The target is the putative signal recognition particle 19 kDa protein from Entamoeba.

Target sequence: MATQQKVDTSRWIVIYPAYIDSELTIAQGRKVSKEVSVKQPNVFDLKKACETLKVNFVLEKQRYSRQQWVMGRVRIQLKDENGVNITSFKNRITLIRAVAESVKNAREEAAKAQPAKKVGKK

Starting nanobody, numbered sequentially along the chain: EVQLVESGGGLVQAGGSLRLSCAASGSISDINNMGWYRQAPGKQRVVVASIFSNGDTNYSNSVKGRFTISRDNAKNTVYLQMNSLKPEDTAVYYCWLLKLTGWLYWGQGTQVTVSS

Predicted complex (target, then binder):
Amino acid sequence: MATQQKVDTSRWIVIYPAYIDSELTIAQGRKVSKEVSVKQPNVFDLKKACETLKVNFVLEKQRYSRQQWVMGRVRIQLKDENGVNITSFKNRITLIRAVAESVKNAREEAAKAQPAKKVGKK
Amino acid sequence: EVQLVESGGGLVQAGGSLRLSCAASGSISDINNMGWYRQAPGKQRVVVASIFSNGDTNYSNSVKGRFTISRDNAKNTVYLQMNSLKPEDTAVYYCWLLKLTGWLYWGQGTQVTVSS
């Protein structure tokens, strides 16, 4: 029988999809340049980026409208419970840039794969 | 409810090898990562290795090049191949499973003892 606990993520770095959204201005919430941002990012883009960057993370639902949950956010662990840095990222903005770049790269790779599968006779 | 069953521990001479297994069952959808940590007597637990849903792996510096984590998704089982074992690797090894929601699970552990 497994023992369980809810991990304390209160000091983890919060990243919203808006931080890397090329369709938003800085005033609207974007945190990185449009060059490394993508259109209409979602929390699953962030999930895939966290997996690729090999960081511990959790997904959180966040109510955006009164009718239903909109997409949520991720919390990413930079330091362990003893305050020791466990990633190569020194700070929040460096982490956000890495996430944005990872999302952009993943979308570019997905776009290449689709054309290769569609072409007629193989 | 998650169930984790570790196996494969034991006594081995320095330089030897062991393979640990961790079978997961129950409510195991939405996995963030799985992995192994170890705890020696009187010491804090430390992460040894982890594996993410996409197959990417991470290792502590003390085991890089000697230990390999892998996963069989069909069996929901994670393995830790431990080569070139040292007395410093002596510990109870625990398998963990972290869900995307932040719930962390671990088993009862398996003892690894490396004699000099």

Every structure and effect described here comes from a computer model's assessment of the interface, not from measurement.

The first variant combines T57W in CDR2 with G102Y in CDR3, and it underperforms the starting design by a wide margin in silico. The original residues hydrogen-bond through their backbones, T57 to the target's K54 and G102 to its V7. The model finds no reliable placement for the variant. Either large ring might crowd a close backbone approach, but the two effects cannot be separated.

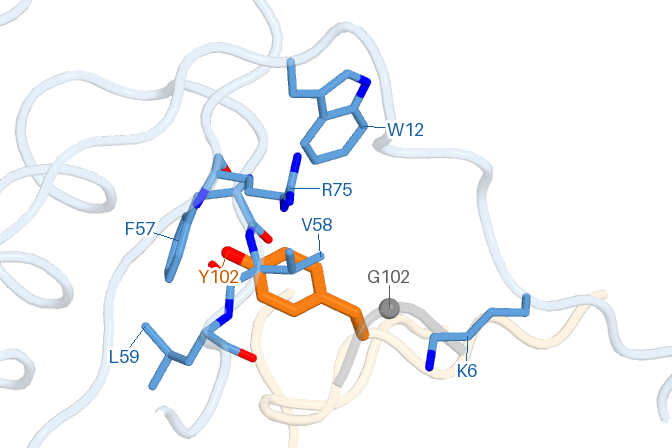
G102Y is laid onto the earlier pose near target K6, F57, V58 and L59, with the old side chain gray, the new one orange and target residues blue. Dashes in these pictures mark polar contacts in a single prediction; a bond that most other predictions lack is treated as absent in the text.

S53R, in CDR2, makes the nanobody much less likely to bind, by the model. The serine only grazes the target's E51. Arginine could in principle pair with that glutamate, yet no dependable complex emerges, and so slight an original contact does not explain why.

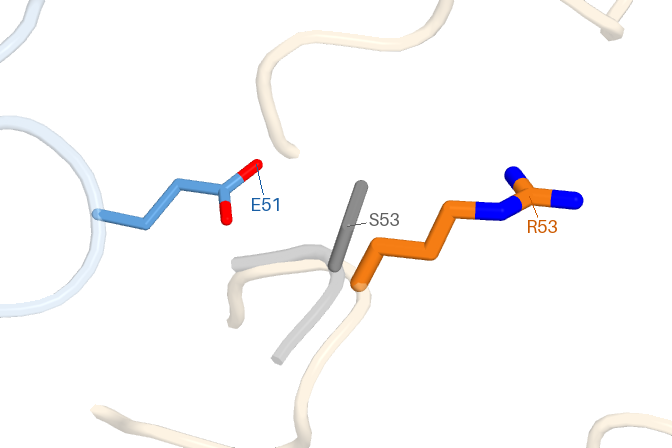
S53R is laid onto the earlier pose beside target E51.

With L104P in CDR3, the variant falls far below its parent, still the starting design, in silico. L104 forms a backbone hydrogen bond with the target's Q5 and rests against V7. Proline has no amide hydrogen and restricts the backbone, so it probably disrupts this strand-like pairing. The predicted pose becomes uncertain.

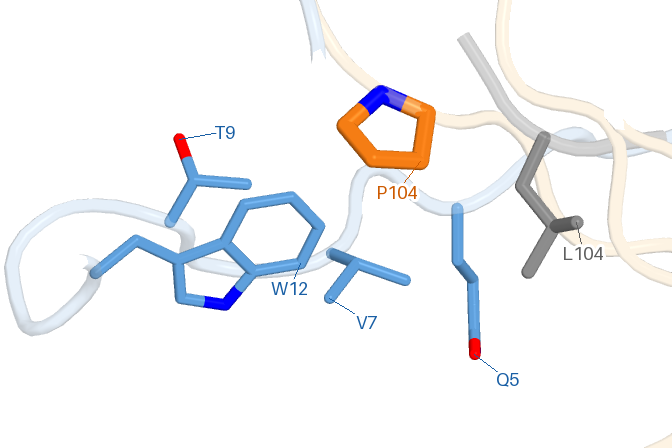
L104P is shown with target Q5, V7, T9 and W12.

Pairing N32G in CDR1 with G102R gives a variant that badly underperforms in silico. N32 lies against the target's F57 and hydrogen-bonds to its backbone, using a side chain that glycine lacks. Arginine adds bulk where G102 meets the target's V7. Either could account for the lack of a convincing pose.

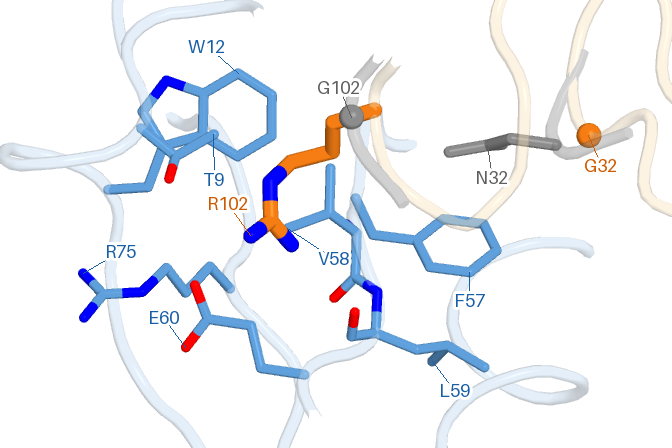
G102R and N32G are laid onto the earlier pose near target W12, F57, V58, L59 and R75.

The CDR1 mutation N33K is far more likely to bind than its parent, by the model, and is carried forward. Both asparagine and lysine hydrogen-bond to the target's N56. Elsewhere, binder Q44, F52 and D56 lose contacts with target N82, V55 and K54, respectively. The longer, flexible lysine may reach N56 more comfortably, though the contacts alone do not explain so large a gain.

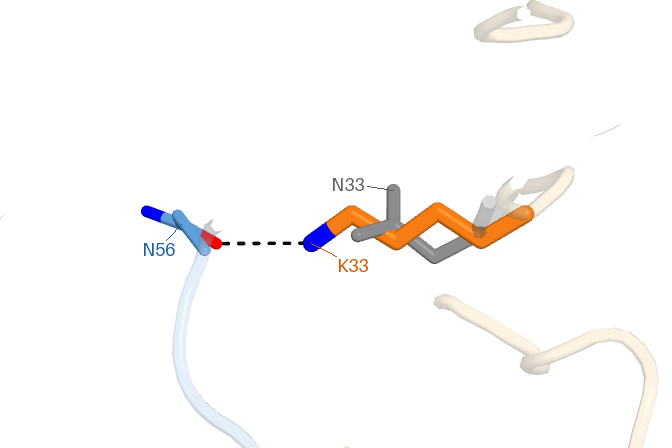
N33K is shown with target N56.

On this new parent, L100Y and L104S together cause a steep drop in silico. L100, in CDR3, nestles against the target's K47, F57 and L59 and pairs with the backbone of L59, while L104 pairs with that of Q5. The model cannot settle on a pose, and changing both anchors at once leaves the cause open.

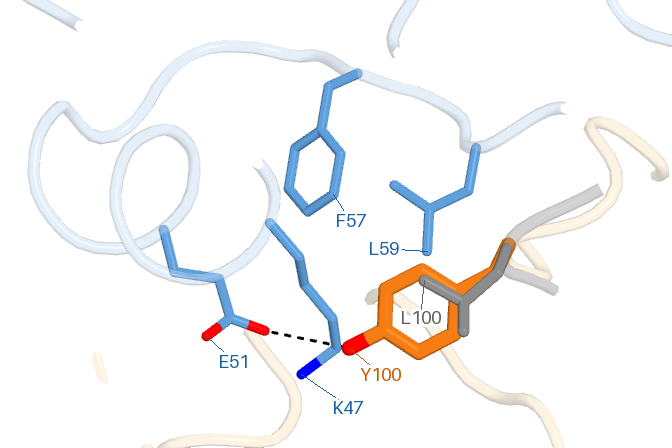
L100Y is shown with target K47, E51, F57 and L59.

N32H also leaves the nanobody much less likely to bind, by the model, with no trustworthy pose. Histidine can form hydrogen bonds, but its ring probably cannot reproduce the way the small asparagine amide meets the backbone of the target's F57.

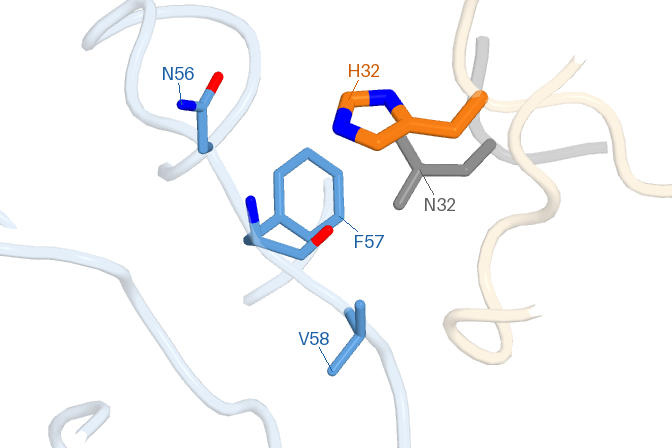
N32H is shown with target N56, F57 and V58.

S29F, in CDR1, performs about the same as the parent in silico and is not kept. Neither side chain touches the target consistently, so the added ring has no evident partner. Binder Y105 loses its contact with target A2 at no apparent cost.

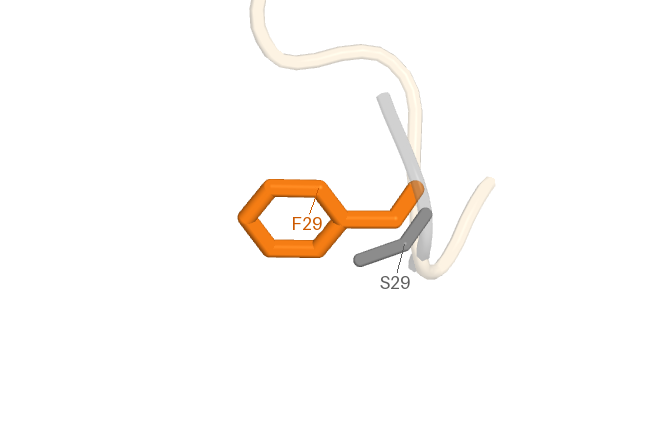
S29F is shown with no target residue close enough to draw.

Combining L100Y with Y105L produces a variant that strongly underperforms in silico. Y100 keeps the leucine's contacts and adds hydrogen bonds to the target's K47 and E51, and binder D56 and T101 regain contacts too. However, Y105 lay against target A2 and Q4 and hydrogen-bonded to Q4, whereas L105 only brushes T3 and Q4. That loss may matter, or tyrosine may fit poorly at 100. Extra hydrogen bonds do not guarantee a better prediction.

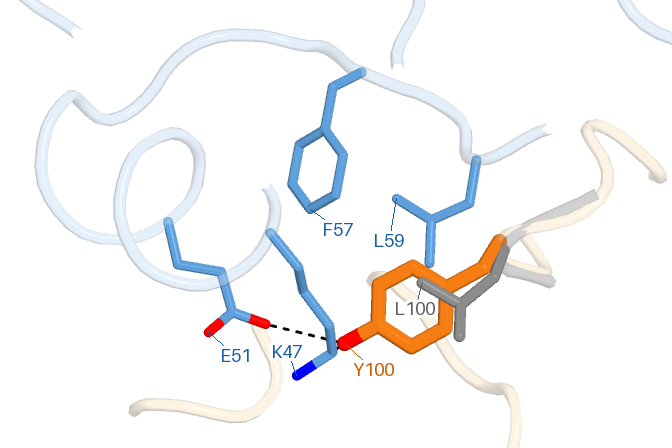
L100Y is shown among target K47, E51, F57 and L59.

S53F with T101D outperforms the parent in silico and replaces it. In that parent, S53 hydrogen-bonds to the target's K47 and E51, while F53 merely skims E51. CDR3 position 101 stays at the fringe of target K6, V58 and L59. Binder D56 regains contact with target K54, and Y105 loses both its A2 contact and its hydrogen bond to Q4. These shifts offer no clear reason for the gain.

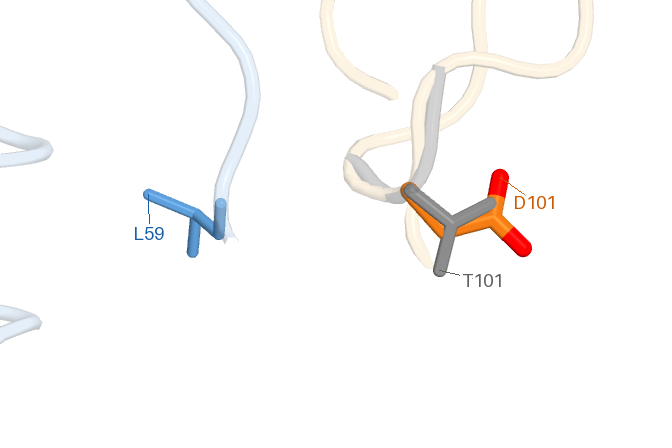
T101D is shown with target L59.

Next, D56I in CDR2 makes binding more likely, by the model, and joins the parent. The aspartate contacts only the target's K54, but isoleucine lies against both E51 and K54, and binder N54 gains a hydrogen bond to E51. Charged residues have nonpolar stems, which isoleucine plausibly covers while removing a negative charge near E51.

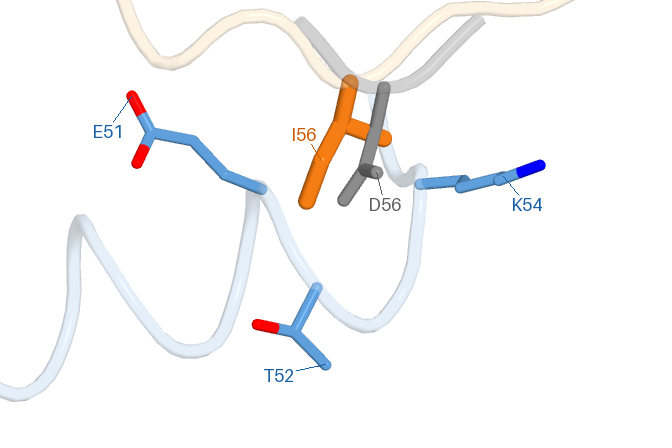
D56I is shown with target E51, T52 and K54.

The variant carrying N54S and D101T is level with the parent in silico and is set aside. Serine preserves the CDR2 hydrogen bond to the target's E51, though not the asparagine's packing, and position 101 remains peripheral. Since restoring threonine has no visible cost, S53F may have mattered more in the earlier pair, although N54S clouds the comparison.

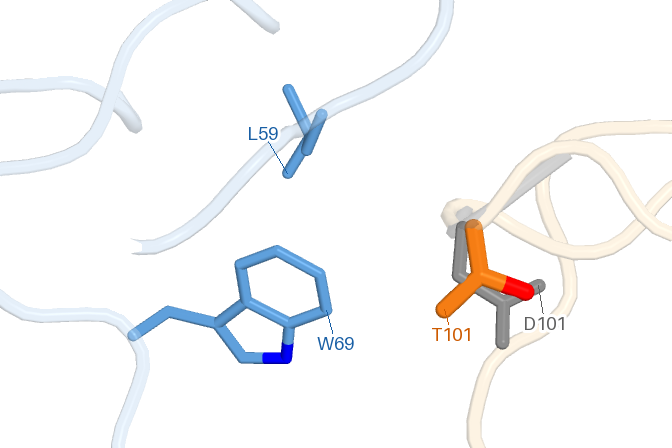
D101T is shown with target L59 and W69.

L98V, in CDR3, sharply underperforms in silico. Leucine lightly touches the target's V7 and F57, and the shorter valine holds neither contact. New contacts from binder E1 and V2 to target M1 and A2 do not compensate. L98 may fill space or support the loop more than its light contacts suggest.

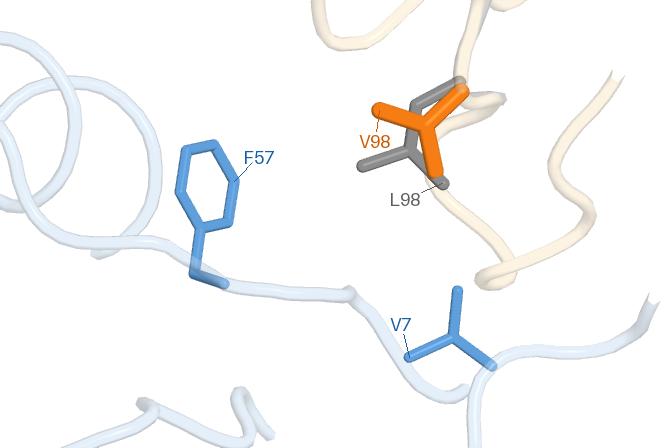
L98V is shown with target V7 and F57.

F53Y leaves the modelled likelihood of binding essentially unchanged, so phenylalanine stays. The faint contact with the target's E51 disappears, and the added hydroxyl finds no steady partner on the target.

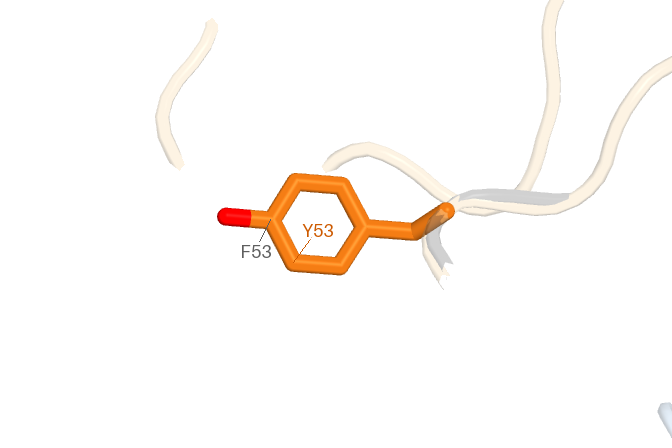
F53Y is shown with no target residue close enough to draw.

Together, D101G and Y105V make the variant less likely to bind, by the model. G101 remains marginal and V105 still meets the target's Q4, but binder L100 loses contact with target F57. A more flexible loop or the missing aromatic ring could be responsible.

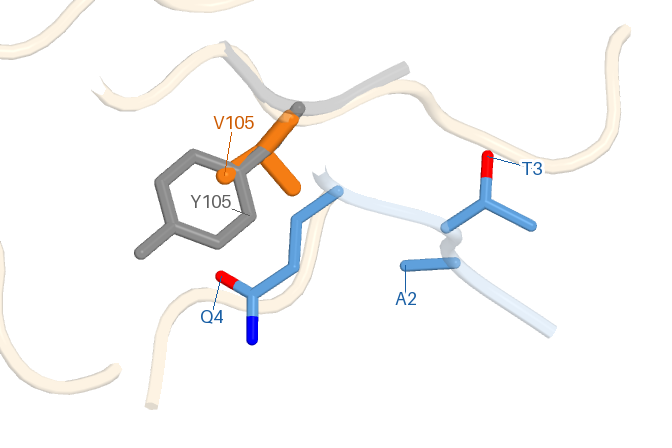
Y105V is shown with target A2, T3 and Q4.

L100K underperforms heavily in silico and yields no reliable pose. It puts a positive charge where leucine sits against the target's hydrophobic F57 and L59 and its positive K47. Poorer packing and charge repulsion are both plausible causes.

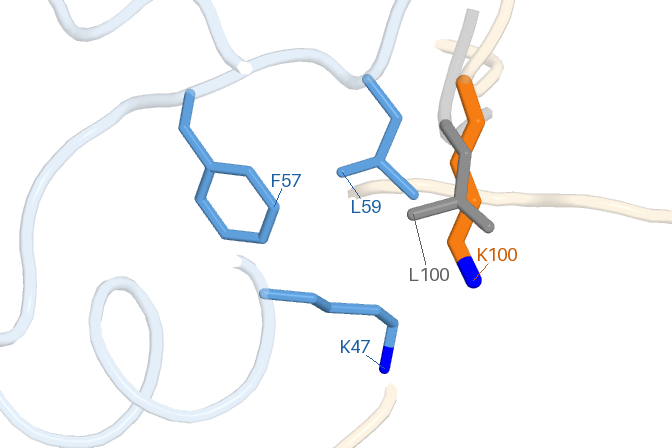
L100K is shown with target K47, F57 and L59.

The reversion K33N is less likely to bind than the parent, by the model. Lysine hydrogen-bonds to the target's N56, whereas asparagine now makes no lasting contact. This supports the idea that reach matters here.

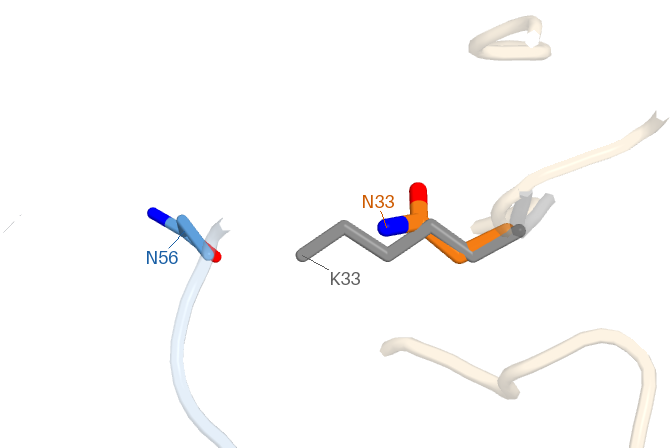
K33N is shown with target N56.

With F52L in CDR2, the variant falls well short of the parent in silico. Phenylalanine spans the target's E51, K54 and F57, but leucine retains only E51. A new backbone bond between binder V2 and target A2 does not make up for this. The broad ring seems necessary to bridge the patch.

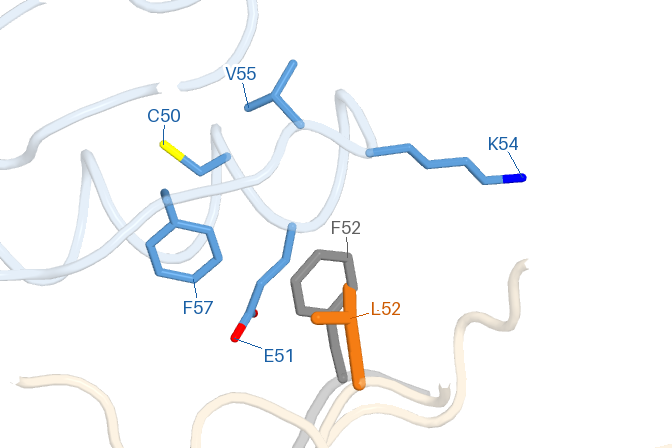
F52L is shown with target C50, E51, K54, V55 and F57.

D101S roughly matches the parent in silico and is not adopted. Like aspartate, serine only brushes the target's K6, V58 and L59, so the negative charge appears dispensable.

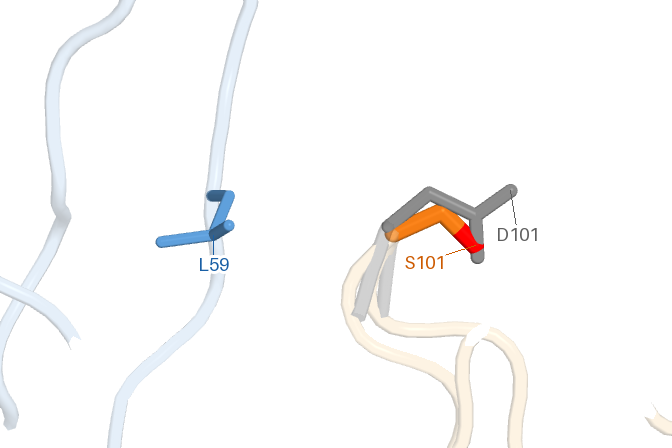
D101S is shown with target L59.

The best design carries N33K, S53F, D56I and T101D. It far outperforms the starting nanobody in silico, and its interface is predicted with confidence.

Final sequence: EVQLVESGGGLVQAGGSLRLSCAASGSISDINKMGWYRQAPGKQRVVVASIFFNGITNYSNSVKGRFTISRDNAKNTVYLQMNSLKPEDTAVYYCWLLKLDGWLYWGQGTQVTVSS

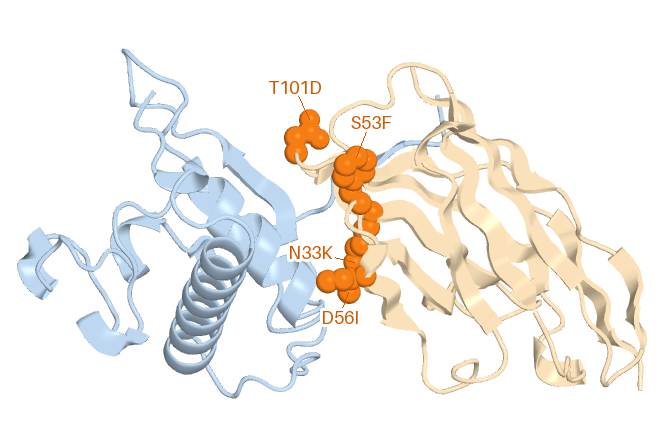
The final complex shows the target in pale blue, the binder in pale orange and the side chains changed from the start as orange spheres.

For this target, the predictions favor a binder that engages two regions. Along the target's N-terminal stretch, binder G102, L104 and W106 pair with the backbones of V7, Q5 and T3, while W103 and Y105 lay their rings against Q4 and, for W103, Q5 and K6. Around the target's K47 to L59, the model prefers leucine at binder position 100, an aromatic ring at 52 and a hydrophobic side chain at 56. It also favors asparagine at 32 for the backbone of target F57, a long lysine at 33 for target N56, and leucine at 98. Binder position 54 accepts a small hydrogen-bonding partner for target E51, 53 takes phenylalanine or tyrosine, 101 tolerates small polar residues, and 29 appears permissive.

The predictions argue against proline at 104, lysine at 100, arginine at 53, histidine at 32 and smaller side chains at 52 or 98. Bulky residues at 57 or 102, tyrosine at 100 and loss of the ring at 105 also look risky, though each was tested only alongside another mutation.